# Reading an antibody interface, one substitution at a time

The target is a DUF3088 domain-containing protein from Pseudomonadota.

Target sequence: MSLSRDTLFIIKAPFEDRALEGTWFCTSCATMEGALLANPHWANRIDVRRSEFPRPRREIINLIGEGNQSMPVLVLAGGATPPADAKEFEGRYFLDEPKPITRYLAATYGGAGPHP

Starting antibody Fv, with H: and L: marking heavy- and light-chain residues, each numbered sequentially along its chain: VH: DVQLQESGPSLVKPSQTLSLTCSVTGDSQRSRFWSWIRKFPGNRLEYMGYVYVGELFVYNPSLKSRISITRDTSKNQYYLDLNSVTTEDTATYYCANNNLDYWGQGTLVTVSA VL: DIVLTQSPATLSVTPGNSVSLSCRASQSILDSLHWYQQKSHESPRLLIKAASDLQSGIPSRFSGSGSGTDFTLSINSVETEDFGMYFCQQSKTKHPTFGGGTKLEIK

The two are predicted to dock like this:
Amino acid sequence: MSLSRDTLFIIKAPFEDRALEGTWFCTSCATMEGALLANPHWANRIDVRRSEFPRPRREIINLIGEGNQSMPVLVLAGGATPPADAKEFEGRYFLDEPKPITRYLAATYGGAGPHP
Amino acid sequence: DVQLQESGPSLVKPSQTLSLTCSVTGDSQRSRFWSWIRKFPGNRLEYMGYVYVGELFVYNPSLKSRISITRDTSKNQYYLDLNSVTTEDTATYYCANNNLDYWGQGTLVTVSA
Amino acid sequence: DIVLTQSPATLSVTPGNSVSLSCRASQSILDSLHWYQQKSHESPRLLIKAASDLQSGIPSRFSGSGSGTDFTLSINSVETEDFGMYFCQQSKTKHPTFGGGTKLEIK
Repeated sequence: MSLSRDTLFIIKAPFEDRALEGTWFCTSCATMEGALLANPHWANRIDVRRSEFPRPRREIINLIGEGNQSMPVLVLAGGATPPADAKEFEGRYFLDEPKPITRYLAATYGGAGPHP
Repeated sequence: DVQLQESGPSLVKPSQTLSLTCSVTGDSQRSRFWSWIRKFPGNRLEYMGYVYVGELFVYNPSLKSRISITRDTSKNQYYLDLNSVTTEDTATYYCANNNLDYWGQGTLVTVSA
Repeated sequence: DIVLTQSPATLSVTPGNSVSLSCRASQSILDSLHWYQQKSHESPRLLIKAASDLQSGIPSRFSGSGSGTDFTLSINSVETEDFGMYFCQQSKTKHPTFGGGTKLEIK
């Protein structure tokens, strides 16, 4: 089923990791939170989903497959024009690194892009 | 609001380079990128490509060997150069945004001896 | 590349009547099909996104349907400002392609 909006998955912070004692945040996801803060109008145009750290990450698996569970990840809406650097799983396009994600969002919705 | 305007020569001789400019206004953050599309006589539309973070993306291999798209960020202008043109390159040339929902007015380029 | 075949090439209609324009894809493009109107001496104008999503500012007499390989643009009660060219475009692949167009003309 096609997504109606571009959907950004971010690991909810803070989180615990049973394999490593302590309280943590994901540095790449923090970059996305900073980008959203800099571009508050993005939250009105895309679906932002903050997910728990542990695997399996079922929402992501259902969209782009078991091999593509990393966060942050932007899954493009149905009918979006995929950029050249987008990855694909069964007809869905996604971007799984902060710079590609923020470049796409700025190009599509306007706003500040990632500094080179 | 963002506005796009194509400009350049209306007549180019075969074997020369066709050079066009897309001027962008109303995009002060300059975070967007713009595509080039052309419409041939007979209404066939062809997506040409775009430049993104200094890299050219063109999916038609025969066009890729002849095309250069560059940007002057200080002027917010995007340049299309198409080398070694033939009469088959006669078309109206447009620039547009990445989702192809904002198009410039278009500029007709005729390739003729 | 995905080939989009539009039919008919030309469609003559009296204002007030309804029409349907066809776009057929050479392989499944799911719902990644978009419809544009282009009037004489104007740039293309997006009407319908993702097969059926009517864009803001477009009259409700326009509608889109279909998925997979067969898509339809419908115009209920054609008005005089509707005459012009209509194109479909796919975004299923990274190389966008367009249909050959349908000319909607009076009478």

Every structure and every ranking described here is a computer prediction, not a laboratory measurement.

## 1. L:Ala50Ile with L:Thr93Ser

Both substitutions are in the light chain. L:Ala50, in CDR-L2, only grazes target Gly78 and Gly79. L:Thr93, in CDR-L3, sits lightly against target Pro82 and Tyr93.

The mutant ranks higher than the starting design and becomes the current lead. L:Ile50 now packs against target Gly78, while L:Ser93 keeps the same light contacts as the threonine. The larger hydrophobic side chain probably covers more of the glycine surface, though the pair was only tested together.

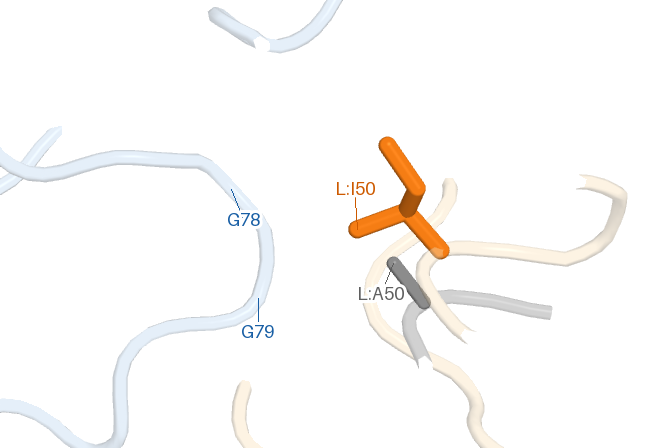
L:Ala50Ile beside target Gly78 and Gly79, with the old side chain in gray, the new one in orange and the target's residues in blue. Dashes in these pictures mark polar contacts in a single prediction; the text counts only contacts that most of the models share.

## 2. H:Asn98Glu with L:Ser32Arg

H:Asn98, in CDR-H3, hydrogen-bonds through its backbone to target Thr81 and through its side chain to target Thr108. L:Ser32, in CDR-L1, has no lasting contact with the target. This mutant puts a negative charge at the first position and a positive one at the second.

It is predicted to be strongly damaging, and the current lead stays. The model gives no reliable placement for either new side chain, so there are no new contacts to interpret. Glutamate is longer than asparagine and charged, which may not suit a spot where a compact polar group was already bonded, but the arginine could share the blame.

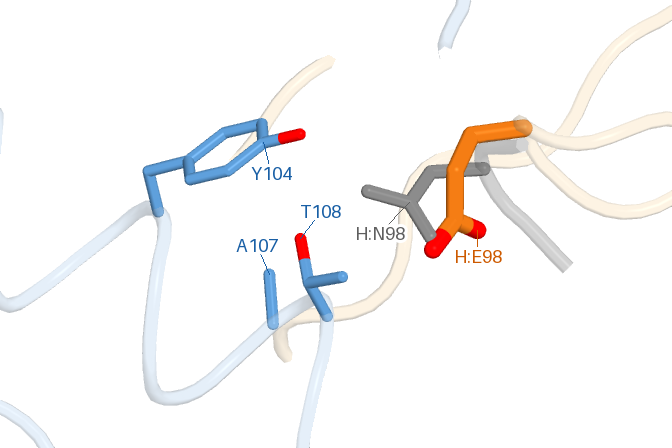
H:Asn98Glu near target Tyr104, Ala107 and Thr108.

## 3. L:Lys94Arg

L:Lys94, in CDR-L3, packs on target Pro82 and Ala84, and its side chain hydrogen-bonds to the backbone of target Ala84 and Ala86. The substitution keeps the positive charge but changes the shape of the group that carries it.

Alone, it ranks far lower than the current lead, which is retained. L:Arg94 still bonds to the backbone of Ala86 but loses Ala84, turning instead toward target Tyr93. On the heavy chain, H:Asn99 drops its contacts with target Ala80 and Thr81. Since the charge is unchanged, the bulkier head group may be what disturbs the fit, yet these contacts hardly account for so large a drop.

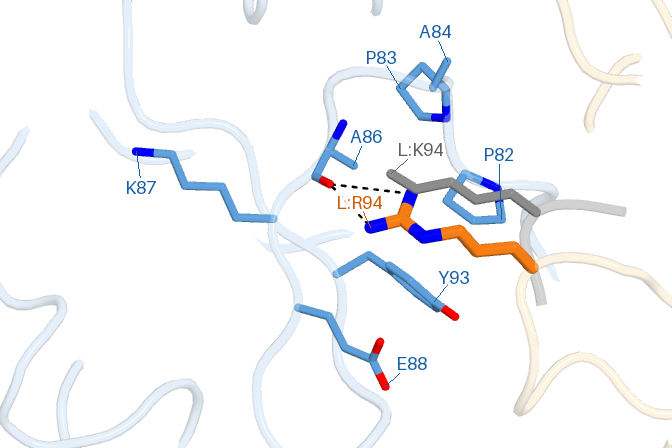
L:Lys94Arg among target Pro82, Pro83, Ala84, Ala86, Lys87, Glu88 and Tyr93.

## 4. H:Ser31Tyr with H:Asn99Trp

Two polar heavy-chain residues become large aromatics. H:Ser31, in CDR-H1, packs on target Ala106 and hydrogen-bonds to the backbone of Ala106 and Gly111. H:Asn99, in CDR-H3, packs on target Ala80 and bonds to the backbone of Thr81.

The mutant is predicted to be harmful, and the current lead is unchanged. There is no shortage of new contact: H:Tyr31 packs on target Thr108, Tyr109 and Gly110, and H:Trp99 on Ala77, Gly79 and Ala80. What disappears is the hydrogen bonding by both original side chains, which the added surface may not repay.

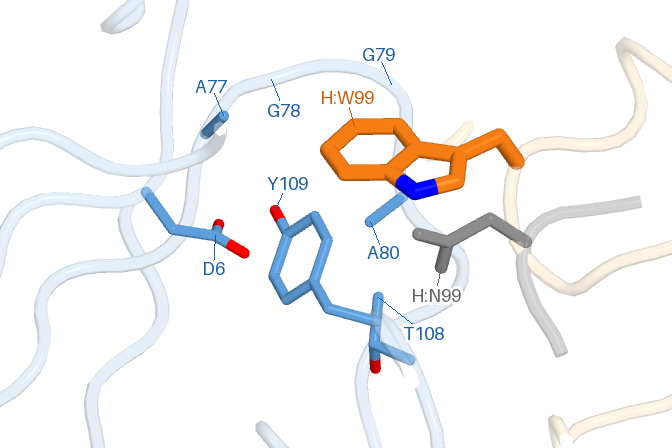
H:Asn99Trp with target Asp6, Ala77, Gly78, Gly79, Ala80, Thr108 and Tyr109.

## 5. L:Ser91Asp with L:Ser93Asp

Both serines belong to CDR-L3 and touch the target lightly, L:Ser91 along Gly79 to Pro82 and L:Ser93 at Pro82 and Tyr93. Between them lies L:Lys92, which forms a salt bridge with target Glu88 in the starting design. The mutant adds two negative charges around that lysine.

It ranks far lower, so the current lead carries on. Neither aspartate has a dependable modelled position. A likely reason is charge: extra acids are poorly matched to a stretch of target that already contains Glu88 and Glu90.

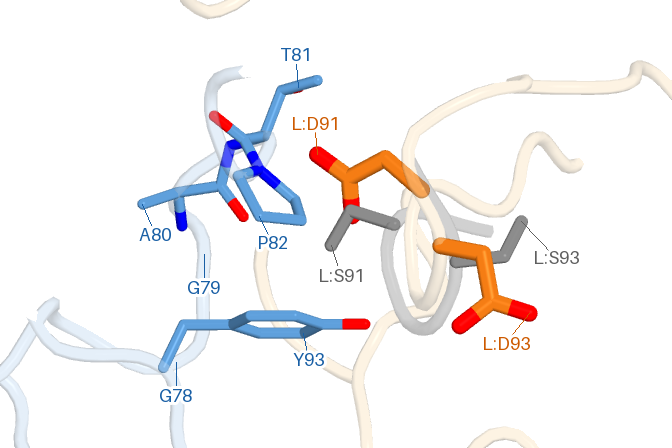
L:Ser91Asp and L:Ser93Asp, laid onto the earlier design's pose, near target Gly78, Gly79, Ala80, Thr81, Pro82 and Tyr93.

## 6. H:Asn98Gly with H:Asn99Ile

The two CDR-H3 asparagines change together. H:Asn98 bonds to target Thr81 through its backbone and Thr108 through its side chain; H:Asn99 packs on Ala80 and bonds to the backbone of Thr81.

This mutant ranks lower, and the current lead holds. H:Gly98 keeps the backbone bond to Thr81 but has no side chain to reach Thr108. H:Ile99 gains packing on target Thr108 and Tyr109 while giving up its hydrogen bond. Lost polarity is the plausible cost, although the pair cannot be split into separate effects.

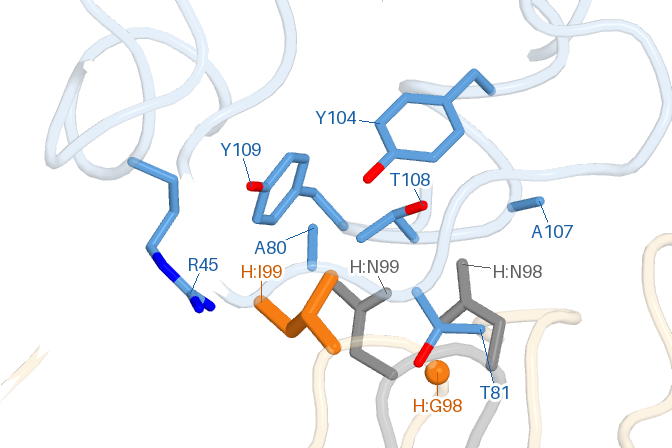
H:Asn98Gly and H:Asn99Ile with target Arg45, Ala80, Thr81, Tyr104, Ala107, Thr108 and Tyr109.

## 7. H:Phe33Leu

H:Phe33, in CDR-H1, packs on target Ala107. Leucine is also hydrophobic, but smaller and without an aromatic ring.

The substitution is predicted to be harmful, and it is not carried forward. H:Leu33 still packs on Ala107 and even gains a backbone-to-backbone hydrogen bond there. Nearby, H:Ser31 loses its contacts with target Ala106. The smaller side chain may simply fill the site less well, but the contacts give no clear explanation.

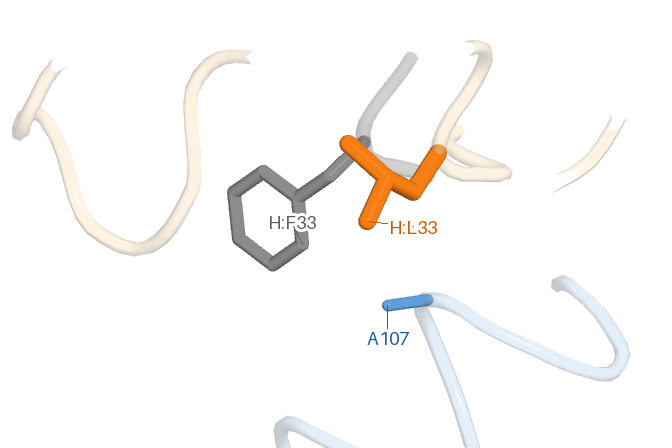
H:Phe33Leu against target Ala107.

## 8. L:Leu30Phe

L:Leu30, in CDR-L1, only skims target Glu90 and Gly91. Here a branched hydrophobic side chain gives way to a flat aromatic one.

The mutant ranks higher and becomes the current lead. L:Phe30 packs on target Glu90, probably because the larger ring offers more surface. H:Ser31 again loses its contacts with Ala106, as it does in the leucine mutant just before, so that loss alone does not decide a ranking.

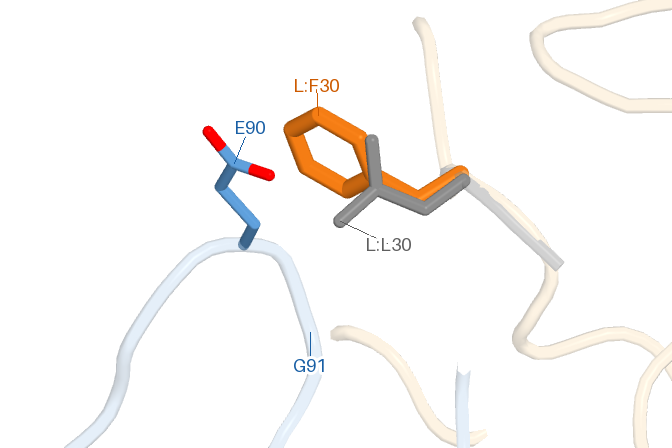
L:Leu30Phe near target Glu90 and Gly91, with the old binder laid onto the new pose.

## 9. H:Tyr52Arg with L:Phe30Tyr

H:Tyr52, in CDR-H2, packs on target Pro83, Tyr104 and Ala107, and its side chain hydrogen-bonds to the backbone of Tyr104. L:Phe30 packs on target Glu90. One substitution swaps an aromatic for a charge; the other adds a hydroxyl to a ring.

Together they are predicted to be severely damaging, and the current lead remains. H:Arg52 forms a salt bridge with target Asp85 but keeps only Ala107 from the old packing. L:Tyr30 still packs on Glu90 and adds Gly91. The new charge pair may not make up for the lost aromatic contacts, though L:Tyr30 is not cleared of a role.

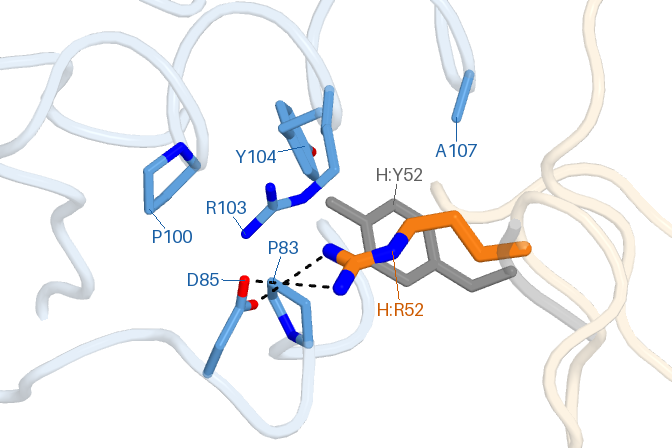
H:Tyr52Arg with target Pro83, Asp85, Pro100, Arg103, Tyr104 and Ala107.

## 10. L:Lys49Thr with L:Ile50His

L:Lys49, a framework residue, packs on target Ser4 and hydrogen-bonds to its backbone. Its neighbor L:Ile50 packs on target Ser2 and Gly78. Both side chains are replaced at once.

The mutant ranks far lower; the current lead keeps its place. L:Thr49 merely brushes Leu3 and Gly79, and L:His50 makes only slight contact with Ala77, Gly78 and Gly91. L:Asp31 also loses its hydrogen bonds to target Ser2. Threonine is probably too short to replace lysine's reach, and histidine is more polar than the isoleucine it displaces.

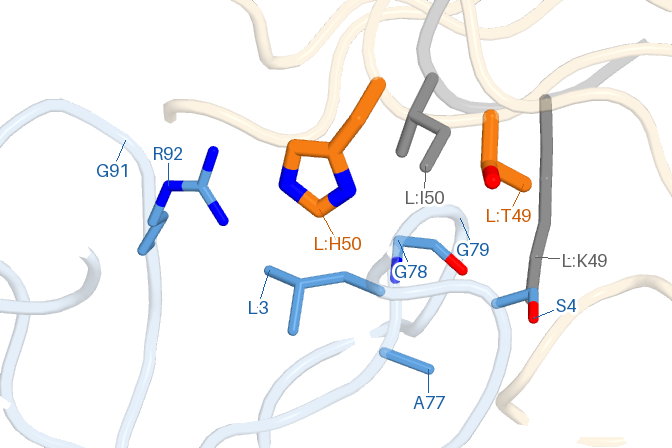
L:Lys49Thr and L:Ile50His near target Leu3, Ser4, Ala77, Gly78, Gly79, Gly91 and Arg92.

## 11. H:Tyr59Phe with L:Lys94Arg

H:Tyr59, in CDR-H2, has no lasting contact with the target. L:Lys94 hydrogen-bonds through its side chain to the backbone of target Ala84 and Ala86, while its own backbone bonds to Tyr93. The arginine substitution returns, now in a lead that carries L:Phe30 and alongside a second change.

This time the mutant is predicted to be advantageous and becomes the current lead. L:Arg94 bonds to the backbone of Pro83 and Ala86 and keeps its contacts with Tyr93. H:Phe59 still touches nothing steadily, but H:Tyr47 gains a hydrogen bond to target Thr81. Arginine can evidently be accommodated in this setting; whether L:Phe30 or H:Phe59 makes the difference is unresolved.

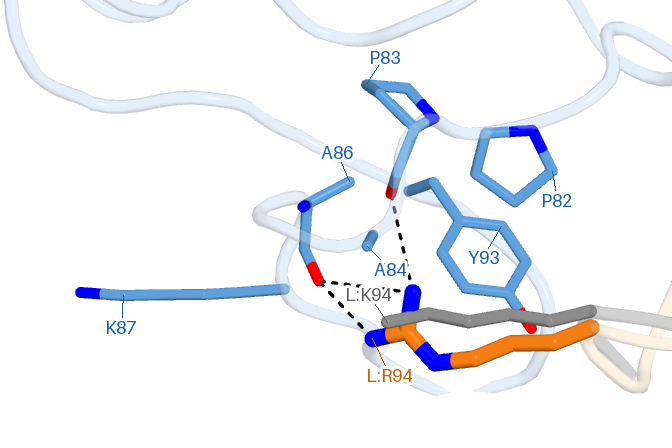
L:Lys94Arg with target Pro82, Pro83, Ala84, Ala86, Lys87 and Tyr93.

## 12. H:Tyr52Met with L:Ser93Phe

H:Tyr52 packs on target Pro83, Arg103, Tyr104 and Ala107 and bonds to the backbone of Tyr104. L:Ser93 lightly touches target Tyr93. The mutant removes an aromatic ring from one chain and adds one to the other.

It ranks far lower and is set aside. H:Met52 packs on the same four residues but lacks the hydrogen bond, since its side chain has no hydroxyl. L:Phe93 gains nothing beyond the same light touch on Tyr93. The missing bond may contribute, but the bulky phenylalanine could matter as much.

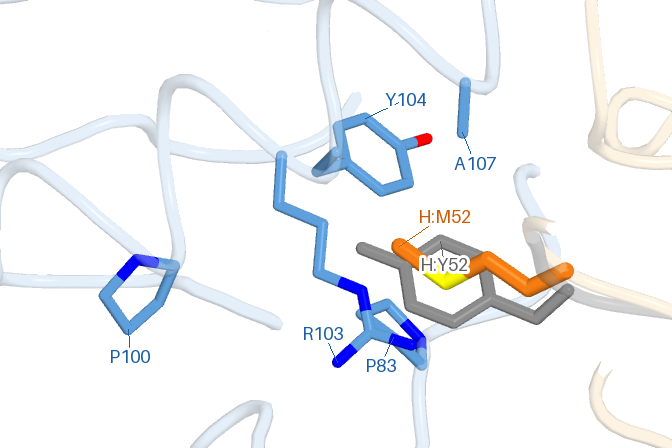
H:Tyr52Met with target Pro83, Pro100, Arg103, Tyr104 and Ala107.

## 13. L:Ile50Phe with L:Ser91Phe

L:Ile50 packs on target Ser2, Leu3 and Gly78, and L:Ser91 packs on Gly79. Each becomes phenylalanine, a large change for the serine especially.

The mutant is predicted to be highly damaging, leaving the current lead in place. The antibody shifts to a different pose, with L:Phe50 on target Asn62 and Leu63, and L:Phe91 on Arg58, Glu59 and Asn62. Two large rings probably crowd a surface that suited smaller side chains.

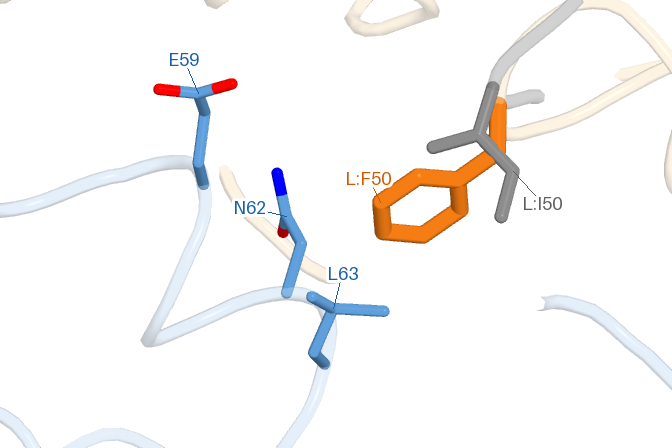
L:Ile50Phe near target Glu59, Asn62 and Leu63, with the old binder laid onto the new pose.

## 14. L:Ile50Ser with L:Lys92Met

L:Ile50 has the packing just described. L:Lys92, in CDR-L3, forms a salt bridge with target Glu88, and its backbone hydrogen-bonds to Tyr93. The mutant trades a hydrophobic residue for a polar one, and a charged residue for a hydrophobic one.

It ranks far lower, and the current lead stands. L:Ser50 finds a hydrogen bond to Ser2 but loses the packing. L:Met92 keeps the backbone bond and packs on Glu90 and Gly91, yet, being uncharged, it cannot pair with Glu88. Either loss could weigh on the prediction.

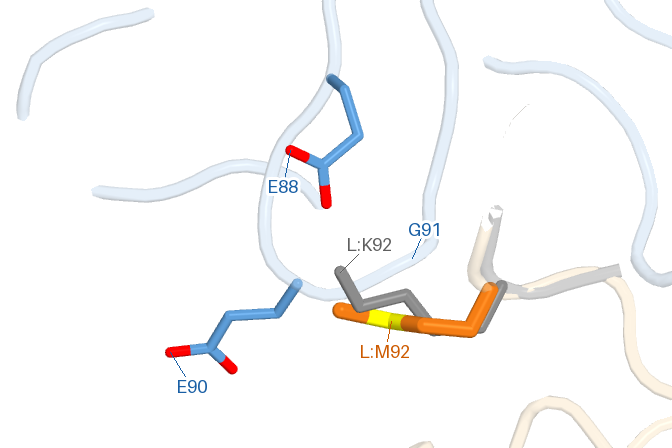
L:Lys92Met with target Glu88, Glu90 and Gly91.

## 15. L:Ile50His with L:Arg94Val

Histidine is tried again at L:50, this time beside a change at L:Arg94, whose side chain hydrogen-bonds to the backbone of target Pro83 and Ala86. Valine is short and nonpolar.

The mutant is predicted to be strongly harmful, and the current lead is kept. Neither new side chain has a trustworthy modelled position. Valine cannot make the side-chain hydrogen bonds that arginine does, a likely part of the problem.

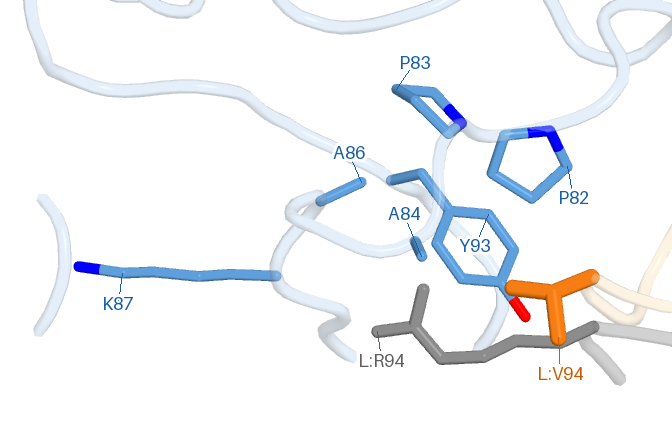
L:Arg94Val with target Pro82, Pro83, Ala84, Ala86, Lys87 and Tyr93.

## The final design

The best-ranked design is the mutant that pairs H:Tyr59Phe with L:Lys94Arg, which also carries L:Ala50Ile, L:Thr93Ser and L:Leu30Phe. It ranks far higher than the starting antibody, with a confidently predicted interface.

Final antibody Fv: VH: DVQLQESGPSLVKPSQTLSLTCSVTGDSQRSRFWSWIRKFPGNRLEYMGYVYVGELFVFNPSLKSRISITRDTSKNQYYLDLNSVTTEDTATYYCANNNLDYWGQGTLVTVSA VL: DIVLTQSPATLSVTPGNSVSLSCRASQSIFDSLHWYQQKSHESPRLLIKIASDLQSGIPSRFSGSGSGTDFTLSINSVETEDFGMYFCQQSKSRHPTFGGGTKLEIK

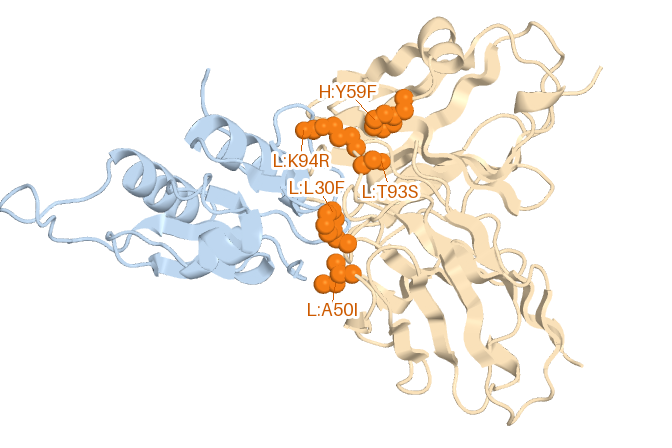
The whole final complex, with the target in pale blue, the binder in pale orange and the side chains that differ from the start as orange spheres.

## What this target wants from a binder

The predictions favor aromatic side chains at three positions. H:Phe33 outranks leucine and L:Phe30 outranks leucine, both in single-substitution tests. H:Tyr52 combines packing with a hydrogen bond to the backbone of target Tyr104; arginine and methionine both rank far lower there, though each arrives with a partner.

At L:50, a mid-sized hydrophobic residue looks best. Isoleucine enters with a gain, while histidine, phenylalanine and serine all appear in mutants that fall far behind, always alongside another change. H:Asn98 and H:Asn99 seem to serve as compact polar contacts to target Thr81 and Thr108, and no mutant that replaces either one improves the ranking.

Positive charge fits L:92, facing target Glu88. At L:94, a long side chain that can hydrogen-bond to the target's backbone is favored, but the choice between lysine and arginine depends on the surrounding design. L:Lys49 appears worth keeping for its contact with target Ser4.

The patterns to avoid are added acids or bulky rings at L:91 and L:93, where small serines sit, and the exchange of hydrogen-bonding residues for sheer contact area. All of these lessons describe what the predictions favor; whether any of these antibodies binds remains unknown.